Mutations at an antibody interface with an MqsR family toxin

The starting design is an antibody Fv that lies across exposed strands and neighbouring loops of its target, a type II toxin-antitoxin system MqsR family toxin from Lactobacillaceae. All structures and binding effects described here are computed, and only experiment could confirm them.

Target sequence: MVNDIEIGMTLARLQTWVARDSFSVVDRQAKHAQAPNRSLIKLAVRDMLKTDFVRKDVDRDRPAEFVWIFITKYGDYYYIKFKFVTGPIKVKFISFHLARK

Starting design: VH: QVQLQQSGPEDVKPGASVKISCKASGYSFTGPKIEYNWVKQSPGKGLEWLAHILGLVYDDYNPSLKSRATLTVDKSSSTVYLELRSLTSEDSSVYYCARTDYSGDIYALEYWGQGTTVTVSS VL: DIVMTQTPSSLPVSLGDQASISCRSSQSLQYNEDDSLLEWYLQKPGQSPKLLIYKASNRASGVPDRFSGSGSGTDFTLKISRVEAEDLGIYYCFQNIQRLRTFGAGTKLELK

Structure prediction before any mutation:
């Protein structure tokens, strides 16, 4: 289990960078009819809570790195999977999609 | 006292589809941290993780299914369904559903259904 | 993909013996400082798999204390201090550290 302090720091870090527009979204969300626009992402991330944390996974492509998984309610539920990256963009959303159907 | 009750055995022809059910009863069917998993057991090949649905919003699949599978949910009946399409003899197996709750500390396949035997015969 | 290598594939025993089963992963299963996401399941003949051990060393509810799990990172062991008839069956290790979860090939615990 990731402890509450680590969850809180990770969430604050995510929220800081997303508010600064320092994020990208992977295009491979095509199985969902609509990818959220950037304004929706910023609002949903702003409202995320520590209790929305589900787990982290080892990154499939980079075994020394983790991806973070939250499920947050913003109208409907959103599945949010992201990692921190180096460079001018600090956050990469691997998944950001609302409940199917 | 979570219980997972699966649908009965299926005898089908190659190329057909089947839809296996997993009905949950007990404390809670849904929640953002509830995960339902499907596991395949072929004779002589052991256990293979197939798919999961997390929080009823995120489903994902083992690439070995080659996009032939779909998970769906019926909240009113507390049931998760696994649909398998374009069946071949290699799909003849016992299929288990299993449940994880990430709000607890265990992070494991704590509850298992009784299994559903699928036989694909020409 | 994380490959889980279980040894031995078959383990003949007499009742009362100590038994030991090894599981090695091709990548670290360490989730945090304390937890490896490695599980042990027992499948008795004609039954569904049952959780025995989670996070490498924690016994699930109702699992006798003759079962113990140990290890971290990539090397894990399940020990049975005194095998009973109800312990016979196939033991599987399982990793739950990344999206594609994988089982070991299994170890059949059987009477000599």
């Amino acid at each position: 289990m990731v402890n509450d302090i680590e969850i809180g720091m990770t969430l604050a870090r995510l929220q800081t960078w997303v508010a600064r527009d320092s994020f990208s979204v992977v295009d491979r969300q095509a199985k969902h009819a609509q990818a959220p626009n950037r304004s929706l992402i910023k609002l949903a991330v702003r409202d995320m809570l520590k209790t929305d944390f589900v787990r982290k996974d080892v990154d499939r492509d980079r075994p020394a790195e983790f991806v973070w998984i939250f499920i947050t309610k913003y109208g409907d539920y959103y599945y949010i999977k992201f990692k921190f990256v180096t460079g001018p963009i600090k956050v990469k959303f691997i998944s950001f999609h609302l409940a199917r159907k | 006292q979570v219980q997972l009750q699966q649908s009965g055995p299926e005898d089908v022809k190659p190329g057909a589809s089947v839809k296996i059910s997993c009905k949950a009863s007990g404390y809670s069917f849904t929640g953002p941290k509830i995960e339902y998993n499907w596991v395949k057991q072929s004779p002589g090949k052991g256990l293979e993780w197939l798919a999961h649905i997390l929080g009823l919003v995120y489903d994902d699949y083992n690439p070995s299914l080659k996009s032939r599978a779909t998970l769906t949910v019926d909240k009113s009946s507390s049931t998760v369904y696994l649909e398998l399409r374009s069946l071949t003899s290699e799909d003849s197996s016992v299929y288990y559903c299993a449940r994880t709750d990430y709000s607890g500390d265990i992070y494991a396949l704590e509850y298992w259904g009784q299994g559903t035997t699928v036989t694909v015969s020409s | 993909d994380i490959v889980m290598t279980q040894t031995p594939s078959s383990l003949p025993v007499s009742l009362g013996d100590q038994a030991s089963i090894s599981c090695r992963s091709s990548q670290s299963l360490q989730y945090n400082e304390d937890d490896s996401l490695l599980e042990w399941y027992l499948q008795k003949p004609g039954q569904s798999p049952k959780l025995l051990i989670y996070k490498a060393s924690n016994r699930a509810s109702g699992v006798p204390d003759r079962f113990s799990g140990s290890g971290s990172g990539t090397d894990f062991t399940l020990k049975i201090s005194r095998v009973e008839a109800e312990d016979l069956g196939i033991y599987y290790c399982f990793q739950n550290i990344q999206r594609l979860r994988t089982f070991g090939a299994g170890t059949k615990l059987e009477l000599k």

Residues are numbered sequentially along each chain, without an antibody numbering scheme. Heavy-chain P32, L54, V57 and Y58 rest on a largely hydrophobic patch formed by target V54, I71, Y79 and A99. Heavy-chain Y102 and light-chain N96 meet target R55, while light-chain Y31 and I97 pair with the target backbone at K56 and V58. Each candidate is compared with the baseline, the best design up to that point.

For the first mutation, light-chain N96→D, the predicted verdict is a large loss. The asparagine, in CDR-L3, hydrogen-bonds to target R55 through both backbone and side chain, whereas the aspartate variant has no reliable pose. An acid might seem a natural partner for arginine, and the contacts do not explain the failure. The baseline is unchanged.

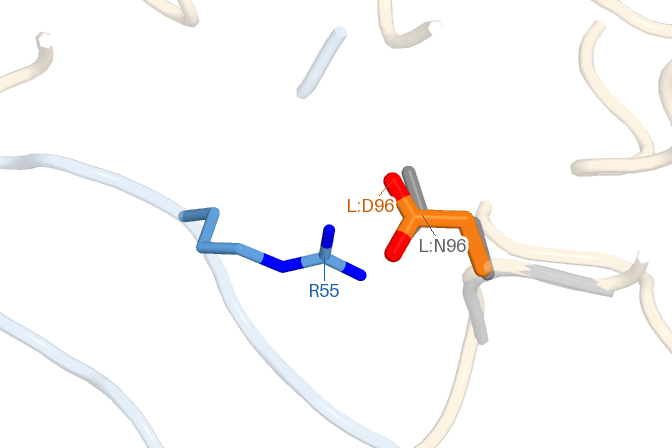
Light-chain N96→D beside target R55, laid onto the baseline pose, with the old side chain gray, the new one orange and target residues blue. These views use one predicted model apiece and draw its polar contacts as dashes; the text goes by what most predictions agree on, which may be fewer bonds.

Versus the baseline, the heavy-chain K33→F variant is predicted to be a far weaker binder. This CDR-H1 lysine donates a hydrogen bond to the backbone of target F53. Phenylalanine has no side-chain donor and is much bulkier, which may be why the candidate cannot be placed with confidence. The lysine stays.

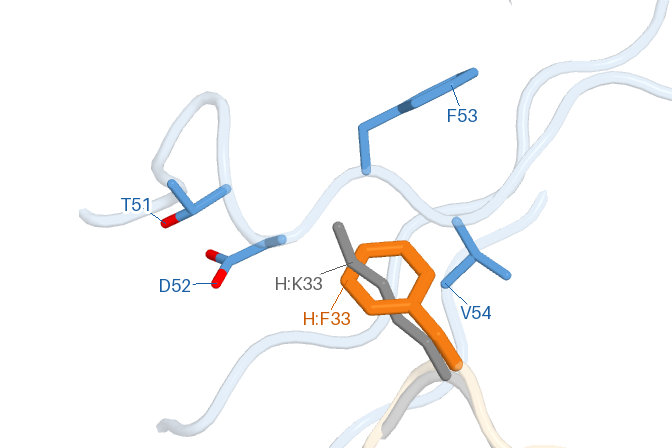
Heavy-chain K33→F on the baseline pose, near target T51, D52, F53 and V54.

When heavy-chain K33→R, G55→S, D59→E and Y102→R are combined, predicted binding turns sharply downward. In the baseline, K33 bonds to the target backbone, G55 grazes target I71, D59 forms a salt bridge with target R100, and Y102 both lies against and hydrogen-bonds to target R55. The variant yields no trustworthy pose and is dropped. An arginine facing target R55 could be repelled, but no single mutation can be blamed.

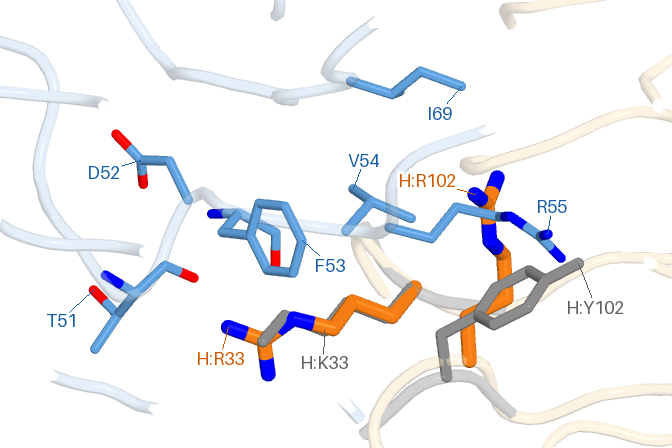
Heavy-chain K33→R and Y102→R on the baseline pose, with target T51 to R55 and I69.

The computed verdict on heavy-chain P32→V is a gain. Both residues sit against target I71, so this CDR-H1 contact remains hydrophobic, and the backbone of heavy-chain L71 acquires a hydrogen bond to target R100. Releasing the proline's constraint may let the heavy chain settle more comfortably. This candidate becomes the baseline.

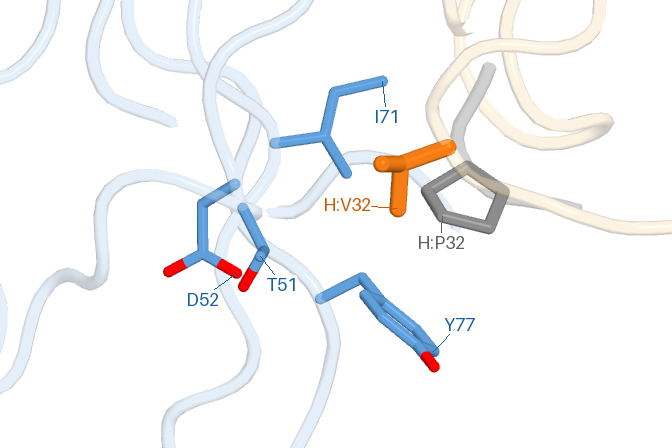
Heavy-chain P32→V with target T51, D52, I71 and Y77.

Against the new baseline, the light-chain N32→S variant is expected to bind about equally well. Neither small polar residue makes a persistent target contact from this CDR-L1 position, which is consistent with the neutral result. The asparagine is retained.

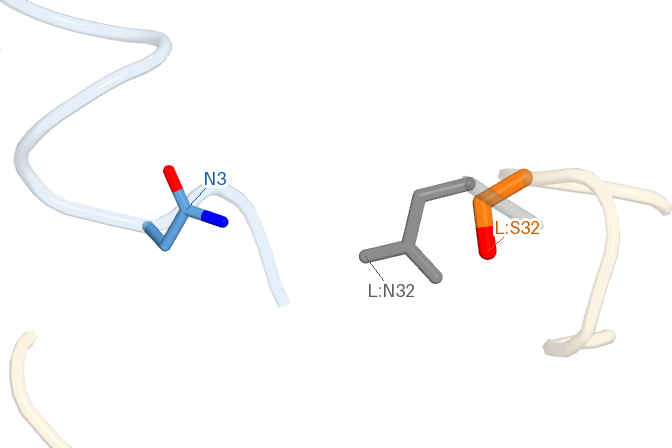
Light-chain N32→S near target N3.

Heavy-chain L54→P sends predicted binding steeply downward. The leucine reaches from CDR-H2 to target V54 and I71, a nonpolar surface well suited to it. With proline, no dependable pose emerges, plausibly because the shorter residue cannot fill that space and may also distort the loop. The mutation is discarded.

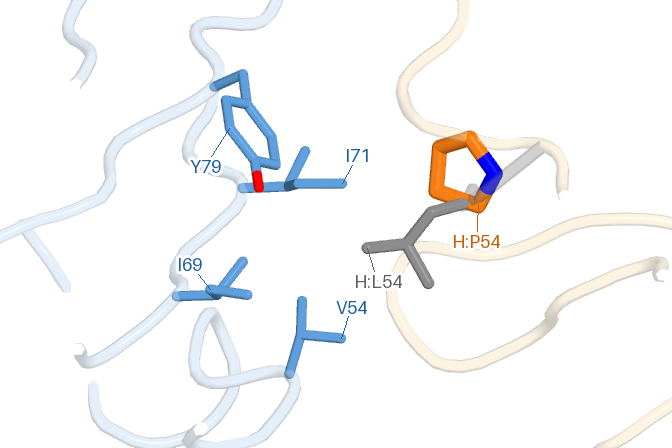
Heavy-chain L54→P on the baseline pose, among target V54, I69, I71 and Y79.

For heavy-chain Y58→I, the predicted verdict is a loss. In the baseline, this CDR-H2 tyrosine lies against target Y79 and H97, but isoleucine reaches only Y79. Heavy-chain V57 also loses target I71, and the bond from heavy-chain L71 to target R100 disappears. New contacts elsewhere, including hydrogen bonds to the target backbone at T51 and V54, apparently do not compensate. A flat ring seems to suit this aromatic site better, and the baseline stands.

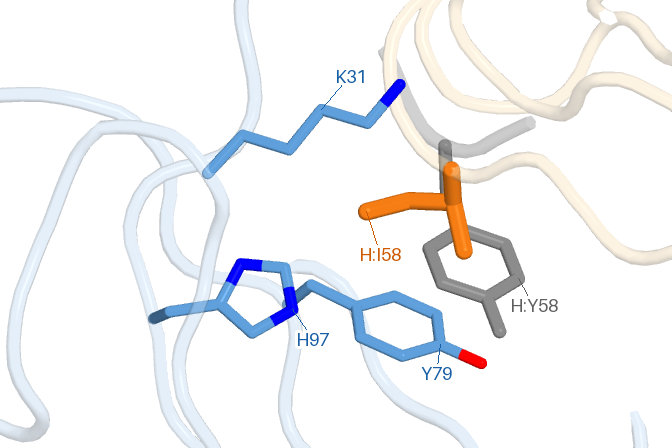
Heavy-chain Y58→I with target K31, Y79 and H97.

Compared with the baseline, the heavy-chain Y58→H variant is probably the stronger binder, according to the prediction. Histidine keeps the packing against target Y79 and H97 and adds a hydrogen bond to H97. Heavy-chain V57 now meets target Y79, and heavy-chain Y107 bonds to the backbone of target V54. The likely advantage is a compact ring that can both pack and hydrogen-bond. The histidine is carried forward.

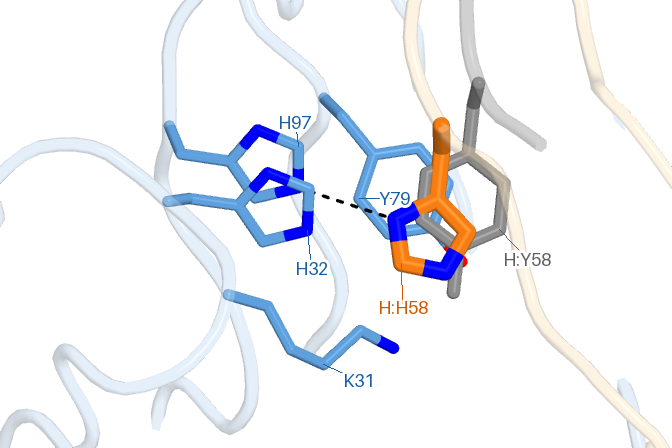
Heavy-chain Y58→H with target K31, H32, Y79 and H97.

With heavy-chain H58→Y and Y102→W together, the direction of predicted binding is strongly downward. The reversion removes the histidine that bonds to target H97, tryptophan replaces the CDR-H3 tyrosine lying on target V54 and R55, and no credible pose remains. Because the earlier baseline with Y58 differs from this candidate only at position 102, tryptophan is the likely cause, perhaps being too large for the site. Neither mutation is kept.

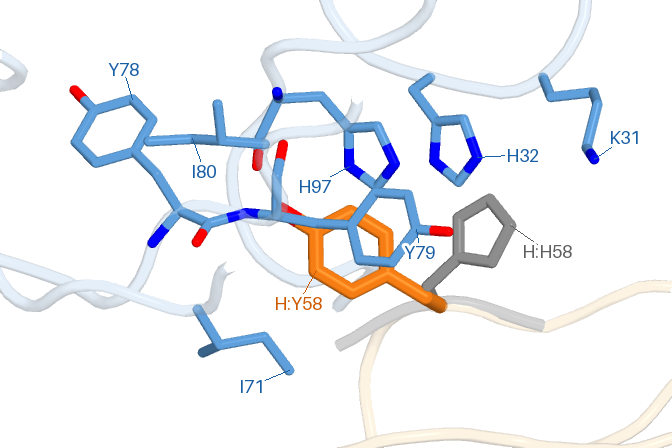
Heavy-chain H58→Y on the baseline pose, with target residues including K31, H32, Y79 and H97.

Taken together, heavy-chain L54→V and Y102→F and light-chain K55→F and N96→Q give a large predicted loss. The valine only brushes target V54 and I71, where leucine was well seated. Heavy-chain F102 still lies on target V54 and R55 but, lacking a hydroxyl, loses the hydrogen bond to R55. In the light chain, F55 contacts target M1 as the lysine did, Q96 preserves the bonds to target R55, and Q27 loses target P63. The heavy-chain mutations are plausible causes, though neither is isolated, and the set is rejected.

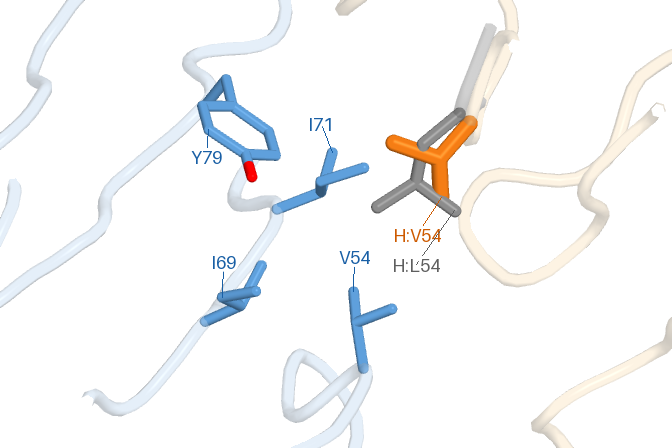
Heavy-chain L54→V with target V54, I69, I71 and Y79.

Relative to the baseline, the heavy-chain Y102→Q variant is expected to bind much more weakly. Glutamine makes no lasting target contact, and the antibody adopts a different pose. A flexible polar group therefore seems a poor substitute for a ring that covers target V54 and R55 while hydrogen-bonding to the arginine. The tyrosine remains.

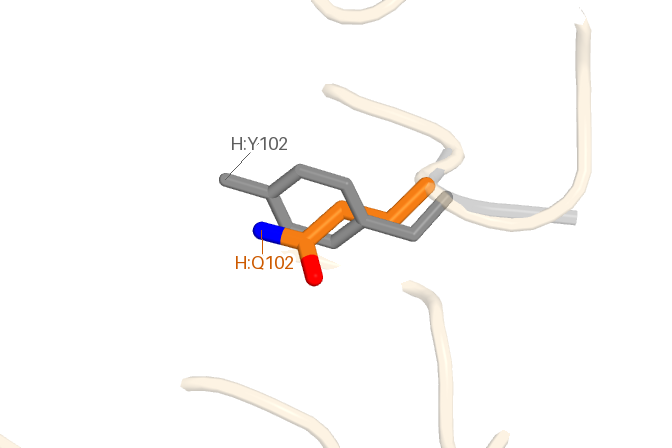
Heavy-chain Y102→Q with the two binders superimposed and no target residue close enough to draw.

Under heavy-chain G55→R, H58→S and Y102→P with light-chain R99→P, computed binding falls sharply. These mutations put a bulky charge beside target I71 and remove the rings that engage target Y79, H97, V54 and R55. They also remove a light-chain positive charge near target R60, but any benefit is obscured, since the variant has no well-defined pose. The individual effects cannot be separated, and the baseline holds.

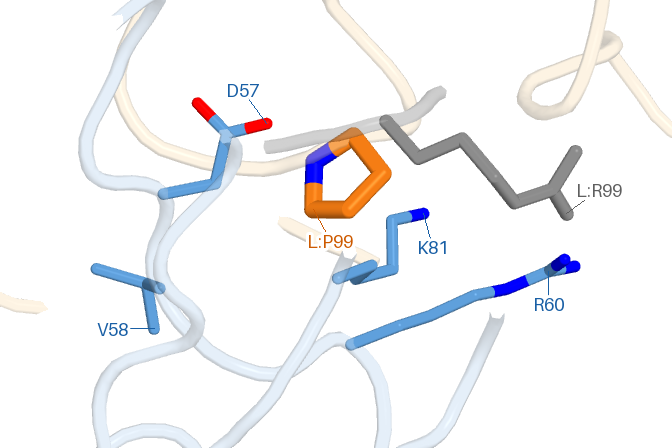
Light-chain R99→P with target D57, V58, R60 and K81.

The predicted verdict on heavy-chain V57→I with light-chain R99→L is a gain. Where valine touches target Y79 and A99, the longer isoleucine also reaches target I71 and Y77. In CDR-L3, leucine only skims target D57, but it removes the positive charge close to target R60. Fuller hydrophobic packing and reduced repulsion could each contribute, and both mutations enter the baseline.

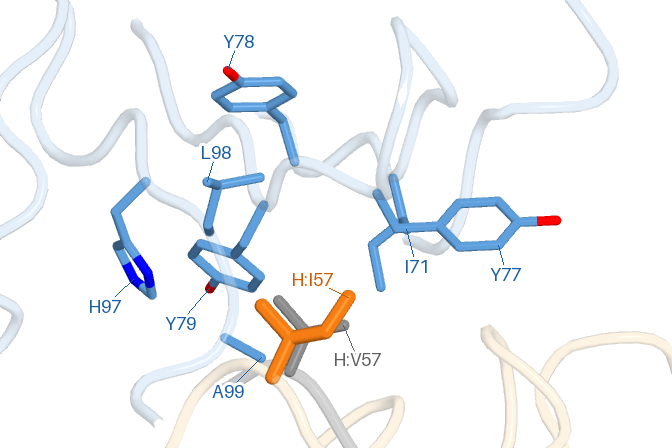
Heavy-chain V57→I with target I71, Y77 to Y79 and H97 to A99.

Versus this baseline, the light-chain Y31→K variant is predicted to be the weaker binder by a wide margin. Lysine keeps contact with target V2 and K56, including the bond from its own backbone, but loses target M1 and the side-chain hydrogen bond to the K56 backbone. In the heavy chain, I57 loses target Y77, Y107 loses target M1, and the salt bridge between D59 and target R100 breaks. A positive charge beside target K56 may add to the cost of losing the ring. The tyrosine is kept.

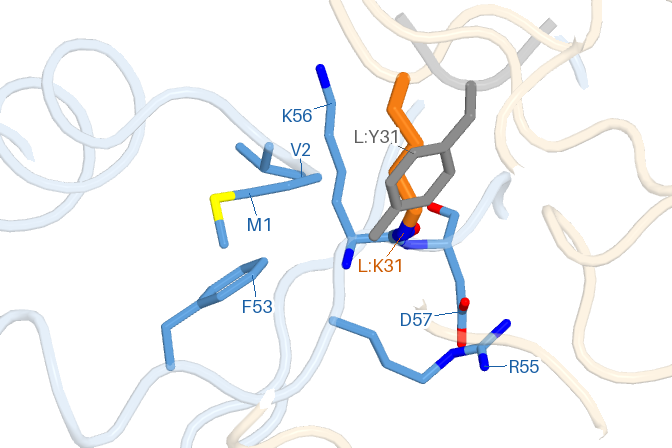
Light-chain Y31→K with target M1, V2, F53 and R55 to D57.

With heavy-chain Y107→F and L109→M and light-chain A60→F and L100→P, predicted binding moves upward. Heavy-chain F107 stays against target R55 but gives up the tyrosine's contact with target M1 and its bond to the target V54 backbone. Heavy-chain position 109 and light-chain position 60 remain without stable target contacts, and light-chain position 100 still only grazes target R60. The new interactions arise nearby, where light-chain Q98 bonds to the backbone of target D59 and light-chain R101 forms a salt bridge with target D57. Proline may favorably shape CDR-L3, but the credit cannot be assigned, and all four mutations are adopted.

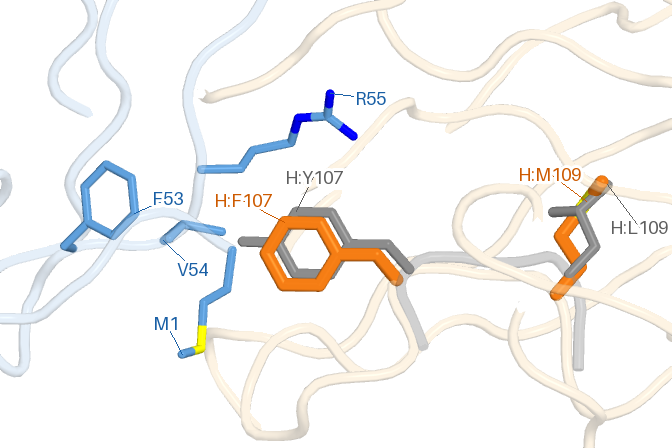
Heavy-chain Y107→F and L109→M with target M1, F53, V54 and R55.

This candidate is the best overall, with a confidently modelled interface and predicted binding far better than at the start. It carries heavy-chain P32→V, V57→I, Y58→H, Y107→F and L109→M, and light-chain A60→F, R99→L and L100→P.

Final design: VH: QVQLQQSGPEDVKPGASVKISCKASGYSFTGVKIEYNWVKQSPGKGLEWLAHILGLIHDDYNPSLKSRATLTVDKSSSTVYLELRSLTSEDSSVYYCARTDYSGDIFAMEYWGQGTTVTVSS VL: DIVMTQTPSSLPVSLGDQASISCRSSQSLQYNEDDSLLEWYLQKPGQSPKLLIYKASNRFSGVPDRFSGSGSGTDFTLKISRVEAEDLGIYYCFQNIQLPRTFGAGTKLELK

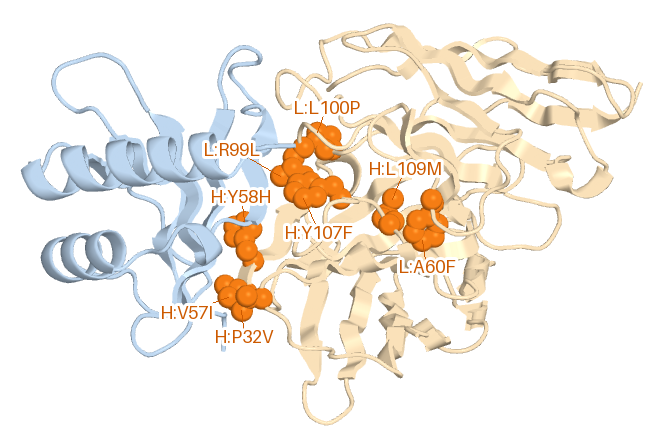
The whole final complex, with the target pale blue, the binder pale orange and side chains that differ from the start as orange spheres.

The predictions favor a binder that covers the hydrophobic patch at target V54, I71, Y77, Y79 and A99 with branched aliphatic side chains, here heavy-chain V32, L54 and I57. At its edge, heavy-chain H58 offers target H97 both a ring and a hydrogen bond. Target R55 is best served by tyrosine at heavy-chain 102 and a neutral amide at light-chain 96. The target backbone from T51 to R60 supplies further hydrogen bonds, taken up by heavy-chain K33, light-chain Y31 and CDR-L3, while target D57 pairs with light-chain R101.

The predictions disfavor replacing heavy-chain Y102, shortening heavy-chain L54, losing the donor at heavy-chain 33 or the ring at heavy-chain 58, and introducing aspartate at light-chain 96 or lysine at light-chain 31. More tentatively, they favor an uncharged residue at light-chain 99, beside target R60.